# Substitutions in a minibinder against mouse EphA10

The target was the ligand-binding domain of mouse ephrin type-A receptor 10 (EphA10).

Target sequence: EVILLDSKASQAELGWTALPSTGWEEISGVDEHDRPIRTYQVCNVLEPNQDNWLQTGWISRGRGQRIFVELQFTLRDCSSIPGATGTCKETFNAYYLETETDLGRGRPRLGGNRPRKIDTIAADESFTQGDLGERKMKLNTEVREIGPLSRQGFHLAFQDVGACVALVSVRVYYKQCRATVR

Starting binder sequence: GPDQKILYAAYRENRKDVAAAEKELAALQQQLAYAKEFDGGDKEKIKALEAAIHKVLKVLQKYLLFEDLQEAIIGAGQ

This is the structural model for those sequences.
């Protein structure tokens, strides 16, 4: 396994691009080992016509052609959100955009460059049940494969259209096949 | 470090803030229901109550999302 991006490994703020700025917001948590975890969150469920984009920094693919994207996130079901209306969603979308070089800070959808959709991401459950029957927020994990890639790198992007989401971890890697040694 | 200390304090205040926001929301919703049923549609009062409810809902949703983050991170670490 060769790691290309691990948002949990960051010692500093992630500094990803959120457009509009009223959408995704970087929020730091602390794990049980007192390490900071940089997350991105959005929950604009009272307003219609949401189109909130979050774009990672440029990820060099190295020698990887088939890339795995592991996402860890929370996602509230709409019935559990006070005031949520019929426009509330229970999914978000993941995209990637191949580029030969780092485009720097910019819009997730560039003019002549269109991101490719990876998938619509949903949770199996928003909550789990504790030992006493109480519900607890679940950290969901979803893995997707992209590629084969041919350019030097890429950006990931996440689109929210009216859900209540915390993106806790983004881990990007490819698998190495060891040559058989005789 | 300083980020850890701030986050622990925010955990405690956030749970208090959720409870307070839920209480305020319930009171405003009751006032709005009364105004619609008995005040004959005083449009200015109803608009003011709806604006207050919207503001409290935005705050409450932000607090709940942070609470979700806290629960998910701590639970996943187990």
């Amino acid at each position: 396994e060769v790691i290309l991006l691990d948002s949990k490994a960051s010692q500093a703020e992630l500094g990803w691009t959120a457009l509009p700025s009223t959408g995704w917001e970087e929020i730091s948590g602390v794990d049980e080992h007192d390490r900071p975890i940089r997350t991105y969150q959005v929950c604009n469920v009272l307003e219609p016509n949401q189109d909130n984009w979050l774009q990672t920094g440029w990820i060099s693919r190295g020698r990887g052609q088939r890339i795995f994207v592991e996402l860890q996130f929370t996602l509230r079901d709409c019935s559990s959100i006070p005031g949520a209306t019929g426009t509330c969603k229970e999914t978000f979308n993941a995209y990637y955009l191949e580029t030969e070089t780092d485009l720097g800070r910019g819009r997730p959808r560039l003019g002549g460059n269109r991101p490719r959709k990876i998938d619509t991401i949903a949770a199996d459950e928003s909550f789990t049940q504790g030992d006493l029957g109480e519900r607890k927020m679940k950290l969901n994990t979803e893995v997707r494969e992209i590629g084969p890639l041919s350019r030097q790198g890429f950006h990931l992007a996440f689109q929210d259209v009216g859900a209540c989401v915390a993106l806790v971890s983004v881990r990007v890697y490819y698998k190495q096949c060891r040559a058989t040694v005789r | 470090g300083p980020d850890q200390k701030i986050l622990y304090a925010a955990y405690r205040e956030n749970r208090k803030d959720v409870a307070a926001a839920e209480k305020e929301l319930a009171a405003l919703q009751q006032q709005l229901a009364y105004a619609k049923e008995f005040d004959g549609g005083d449009k200015e009062k109803i608009k003011a109550l709806e604006a207050a409810i919207h503001k409290v809902l935005k705050v409450l949703q932000k607090y709940l999302l942070f609470e979700d983050l806290q629960e998910a991170i701590i639970g996943a670490g187990q």

All structures and binding effects described here were predicted by computer, and none was measured at the bench.

## Y11L/L57Y

With Y11L/L57Y, predicted affinity was far lower than for the starting binder, which remained the template (the best design so far). Binder Tyr11, in the first helix, had made no steady target contact, while Leu57, in the second, had rested against target Leu46, Pro82 and Gly83. The new design could not be placed reliably. Tyrosine may have been too bulky for that patch, although either substitution could have been responsible.

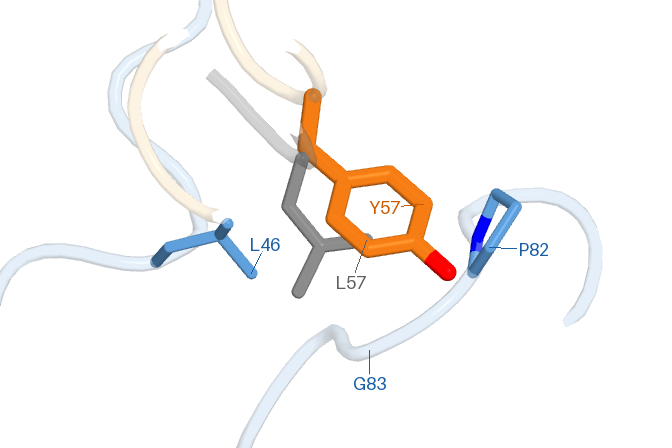
L57Y is shown with target Leu46, Pro82 and Gly83, with the old side chain gray, the new one orange and target residues blue. Each close-up shows one of several predicted models, with close polar atoms joined by dashes; only those that persist from model to model count as bonds in the text.

## D68I/L69Y

D68I/L69Y made the modelled interface deteriorate. On the binder's second helix, Ile68 met target Gln41, Cys164 and Val165 but could not replace aspartate's salt bridge to target Arg76. Binder Tyr69 exchanged leucine's contact with target Thr39 for Gln41 and the Ile27–Gly29 strand. The binder shifted as a whole, perhaps because it had lost a charged anchor.

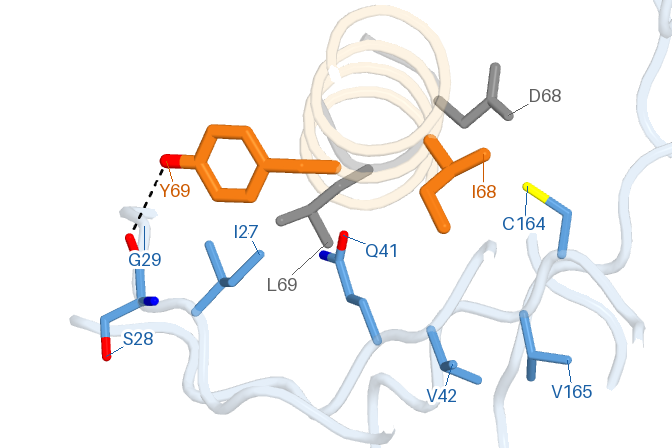
D68I/L69Y is shown with target Ile27, Ser28, Gly29, Gln41, Cys164 and Val165.

## F66V/A72E

The F66V/A72E design was far less likely to bind, by the model. In the template's second helix, Phe66 had touched target Ile27 and Ala72 had touched target Leu139. No dependable pose remained, plausibly because one hydrophobic side chain shrank and the other became charged.

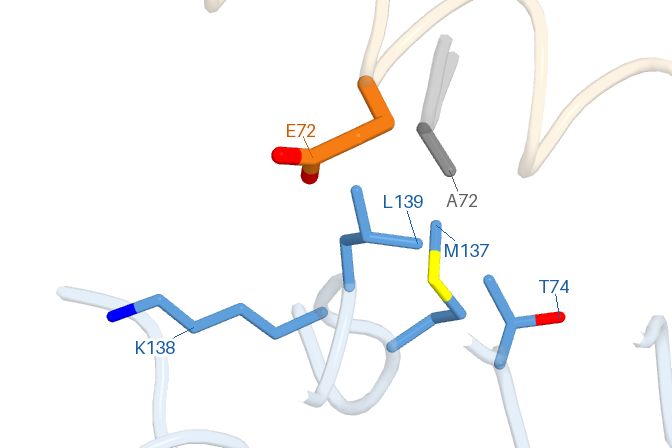
A72E is shown with target Thr74, Met137, Lys138 and Leu139.

## Q4H/L57I

Predicted affinity was lower with Q4H/L57I. Gln4, in the binder's opening loop, had hydrogen-bonded to target Asp34, and histidine might not have reproduced that geometry. Isoleucine branches closer to the backbone than leucine and may have fitted target Leu46 and Pro82 less well. The pose was too uncertain to check either idea.

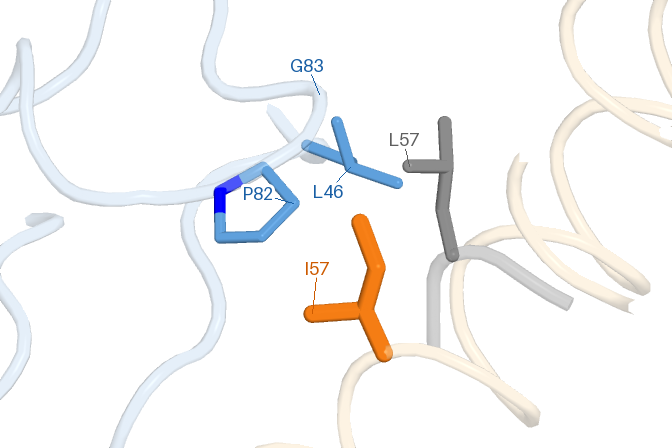
L57I is shown with target Leu46, Pro82 and Gly83.

## A21L

A21L left predicted affinity about the same and was not kept. Neither side chain at this first-helix position touched the target steadily, and new contacts elsewhere brought no clear benefit.

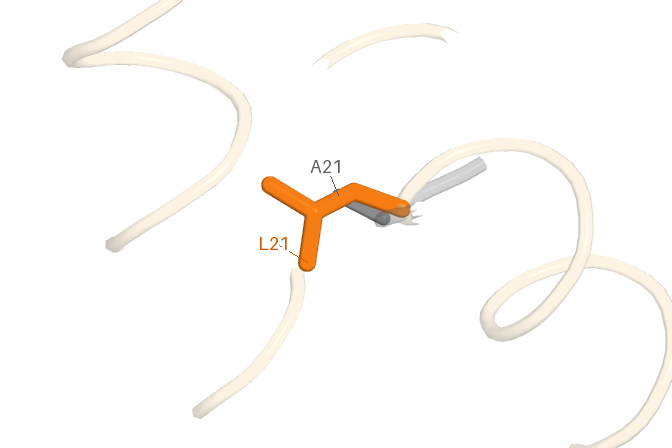
A21L is shown with no target residue near enough to draw.

## D68M/I73N

The modelled interface deteriorated sharply with D68M/I73N, leaving the binder's placement unresolved. Methionine lacked the charge that had paired binder Asp68 with target Arg76. Further along the helix, polar asparagine replaced an isoleucine that had leaned on target Asp31 and Ile37. Either loss could have mattered.

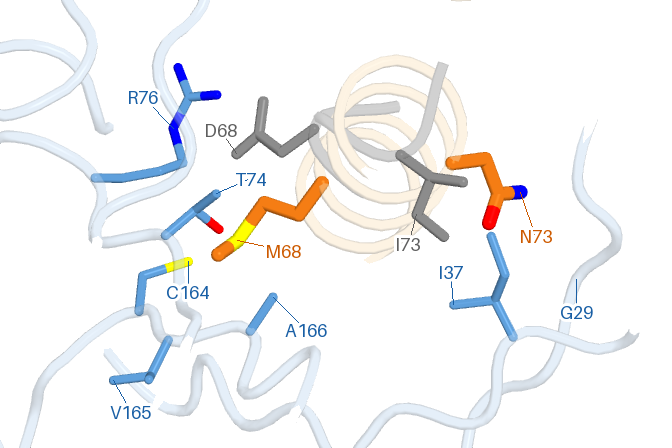
D68M/I73N is shown with target Gly29, Ile37, Thr74, Arg76 and Cys164.

## Q61V

By the model, Q61V was about as likely to bind as the template, which stayed in place. Binder Gln61, in the second helix, had touched target Leu46 and Ile81 and hydrogen-bonded to the Pro82 backbone. Valine met target Cys43 instead, suggesting that this hydrogen bond was dispensable.

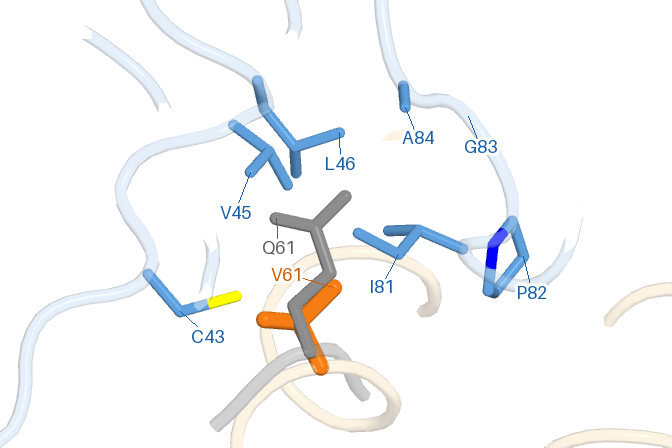
Q61V is shown with target Cys43, Leu46, Ile81 and Pro82.

## I73L

I73L gave higher predicted affinity and became the template. Binder Leu73 kept the contact with target Ile37 but lost that with Asp31. Near the binder's other end, Ile6 gained contact with target Asp34, and Leu7 with target Asp31 and Glu32. Leucine generally suits helices better than isoleucine, and its shape may have let the binder's N-terminal region settle against the target.

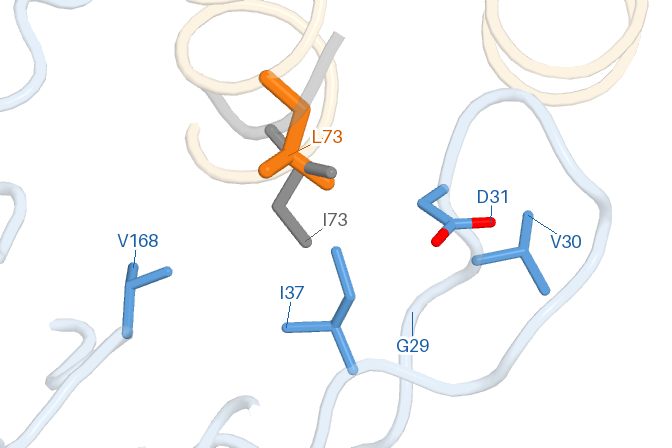
I73L is shown with target Gly29, Val30, Asp31, Ile37 and Val168.

## L7H/H54Y

L7H/H54Y probably lowered predicted affinity and was set aside. Binder His7, in the first helix, touched target Val30 in place of Asp31 and Glu32. Binder Tyr54, in the second, preserved histidine's packing against target Leu46 and hydrogen bond to Glu47. That pointed tentatively to position 7, although neither substitution was tried alone.

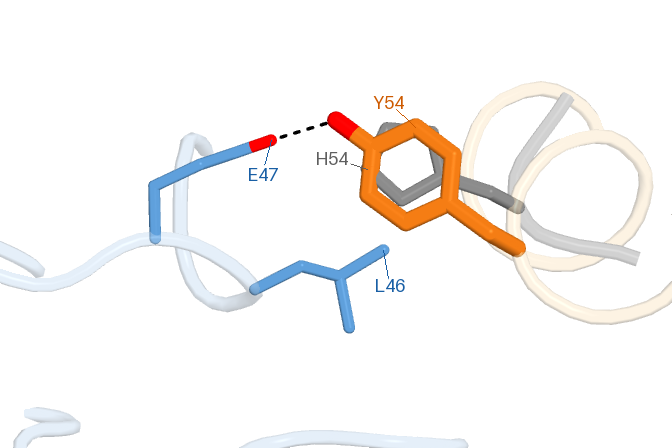
H54Y is shown with target Leu46 and Glu47.

## L65Y/L69N

With L65Y/L69N, the model rated binding far less likely. In the second helix, binder Leu65 had sat against target Gln41, Cys164 and Val165, and binder Leu69 against target Thr39 and Val168. No convincing arrangement emerged. A large ring may have crowded the first site, while a short amide may have covered the second poorly.

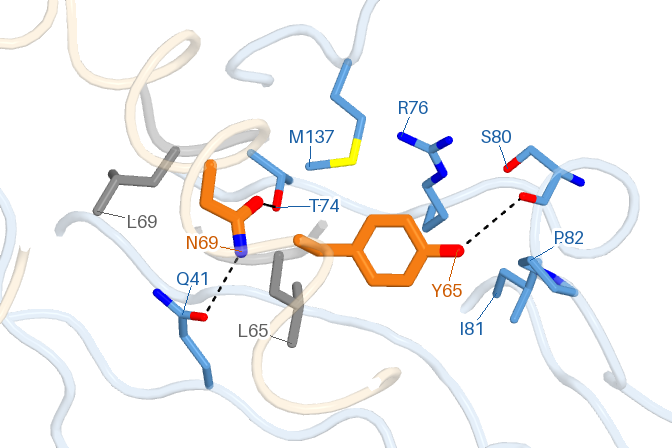
L65Y/L69N is shown with target Gln41, Thr74, Arg76, Ile81, Pro82 and Met137.

## I6T/L69Y

The modelled interface improved with I6T/L69Y, and both substitutions joined I73L in the template. Binder Tyr69 retained contact with target Thr39 and Val168, reached Ile37 and hydrogen-bonded to the Val30 backbone. In the binder's loop, Thr6 touched target Val30 instead of His33, stayed against Asp34 and bonded to it through its own backbone.

Tyrosine's ring and hydroxyl seemed suited to a site offering both nonpolar surface and accessible backbone. Its poor showing in D68I/L69Y may therefore have reflected its partner substitution or the earlier template.

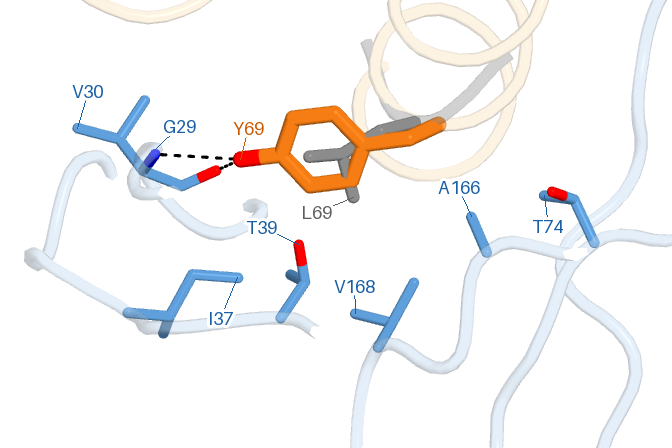
L69Y is shown with target Val30, Ile37, Thr39 and Val168.

## K5M/L65T

Predicted affinity was slightly higher for K5M/L65T, and the pair was carried forward. In the binder's loop, Met5 only grazed target Val30, whereas Lys5 had made a backbone hydrogen bond to target Asp34. Binder Thr65 kept target Gln41, Cys164 and Ala166 as neighbors but lost Val42 and Val165. The backbone of binder Phe66 gained a hydrogen bond to target Gln41, possibly because the smaller threonine allowed a closer approach, though the two substitutions' effects were not separated.

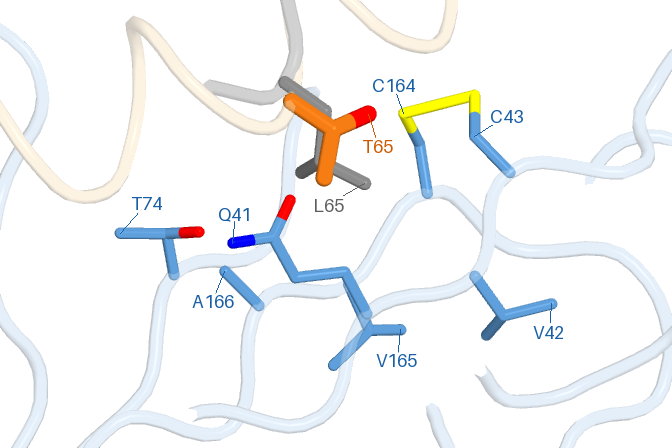
L65T is shown with target Gln41, Val42, Cys164, Val165 and Ala166.

## L7I

L7I made no appreciable difference to predicted affinity, so the template kept leucine. Binder Ile7 reproduced the contacts with target Val30, Asp31 and Glu32 and the backbone hydrogen bond to Asp34. This site apparently accepted either branching pattern.

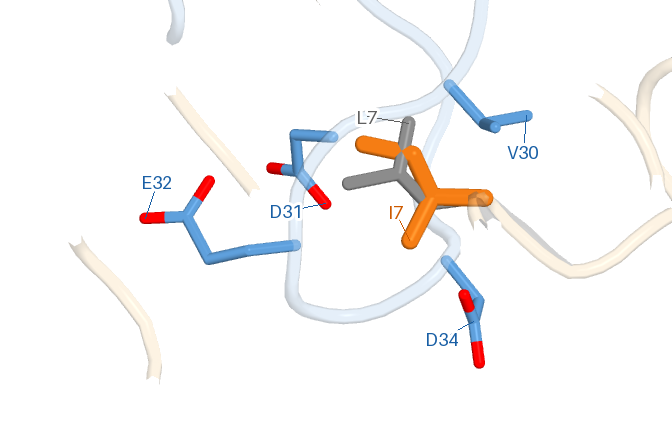
L7I is shown with target Val30, Asp31, Glu32 and Asp34.

## K58N/A72Q

K58N/A72Q gave much lower predicted affinity and no trustworthy pose. Binder Lys58, in the second helix, had lain against target Leu46 and formed a salt bridge with Glu47, which neutral asparagine could not do. Binder Ala72 had fitted against target Met137 and Leu139, where glutamine may have been too long or too polar.

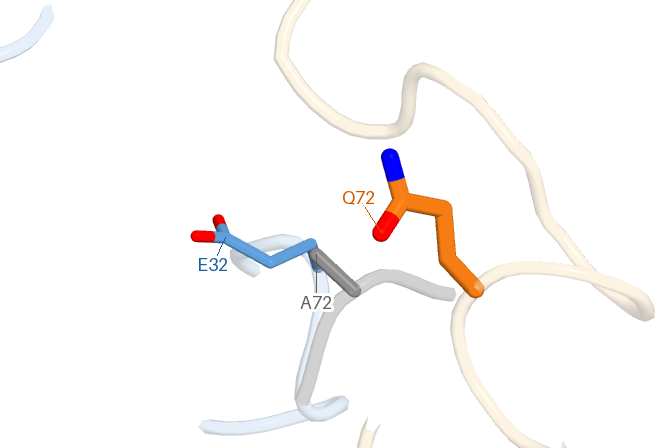
A72Q is shown with target Glu32, with the old binder superimposed on the new pose.

## Q61N

The modelled interface held roughly steady with Q61N, which was not adopted. Binder Asn61 still touched target Cys43 and hydrogen-bonded to the Pro82 backbone, but no longer reached Leu46 or Ile81. As with valine, shortening this side chain appeared to cost little.

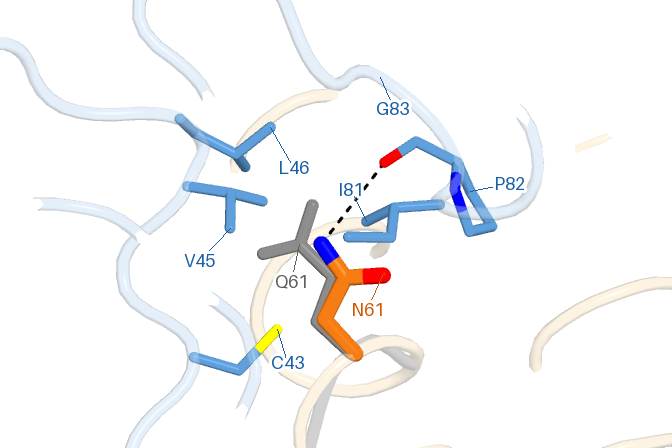
Q61N is shown with target Cys43, Leu46, Ile81 and Pro82.

## L64Q

L64Q was far less likely to bind, by the model. Binder Leu64, in the second helix, had pressed against target Arg76 and Pro82, and with glutamine the binder had no well-defined placement. The proline ring and the arginine's hydrocarbon stem probably needed a nonpolar partner.

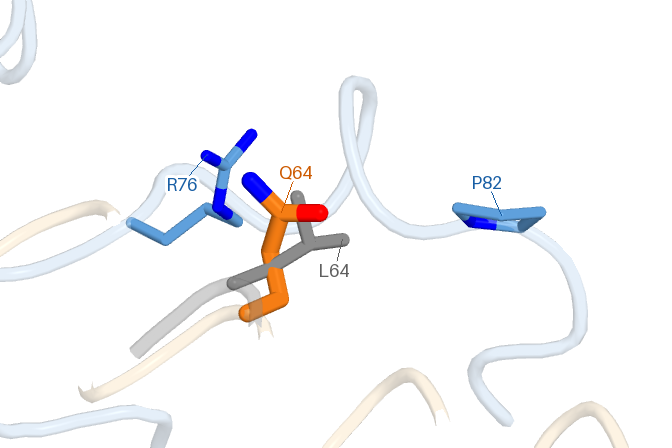
L64Q is shown with target Arg76 and Pro82.

## T6I/T65L

T6I/T65L, which restored two starting residues, made the modelled interface deteriorate greatly. Binder Ile6 lost threonine's contact with target Asp34, and binder Leu65 touched target Cys164 and Val165 but no longer Gln41 or Ala166. Binder Leu7 also lost its backbone hydrogen bond to target Asp34. Both restored residues had been tolerated in earlier templates, so their effect apparently depended on the surrounding sequence. The contacts did not fully explain the size of the drop.

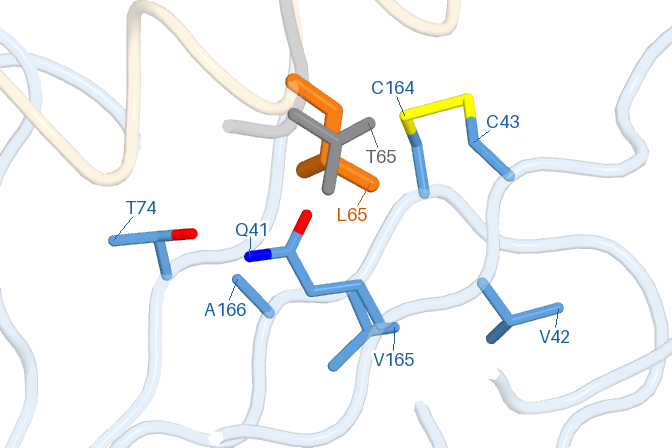
T65L is shown with target Gln41, Cys164, Val165 and Ala166.

## K5M/I6T/L65T/L69Y/I73L

The best design overall carried K5M/I6T/L65T/L69Y/I73L. Its predicted affinity was far higher than the starting binder's, and its interface was modelled with confidence.

Final binder sequence: GPDQMTLYAAYRENRKDVAAAEKELAALQQQLAYAKEFDGGDKEKIKALEAAIHKVLKVLQKYLTFEDYQEALIGAGQ

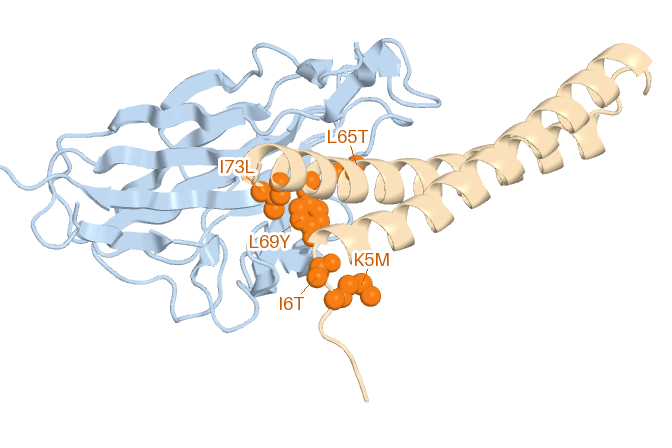
The final complex is shown with the target pale blue, the binder pale orange and side chains that differ from the start as orange spheres.

## What the predictions favored

The binder's second helix carried most of the modelled interface. The predictions favored leucines at binder positions 57 and 64 around target Pro82, with the clearest evidence for Leu64. Leucine was also preferred to isoleucine at binder position 73, which finally lay against target Asp31, Glu32 and Val168.

Paired substitutions gave less direct support for binder Lys58 and Asp68 opposite target Glu47 and Arg76, aromatic side chains at binder positions 66 and 69, and a small alanine at 72. In the final background, the binder fared better with threonines at 6 and 65, facing target Asp34 and Gln41 respectively. Binder position 7 accepted leucine or isoleucine, and position 61 accepted glutamine, asparagine or valine.

The predictions argued most directly against polar glutamine at binder position 64. More tentatively, they disfavored removing either of those salt bridges, placing bulky rings at 57 or 65, putting asparagine at 69 or 73, and introducing long polar or charged side chains at 72.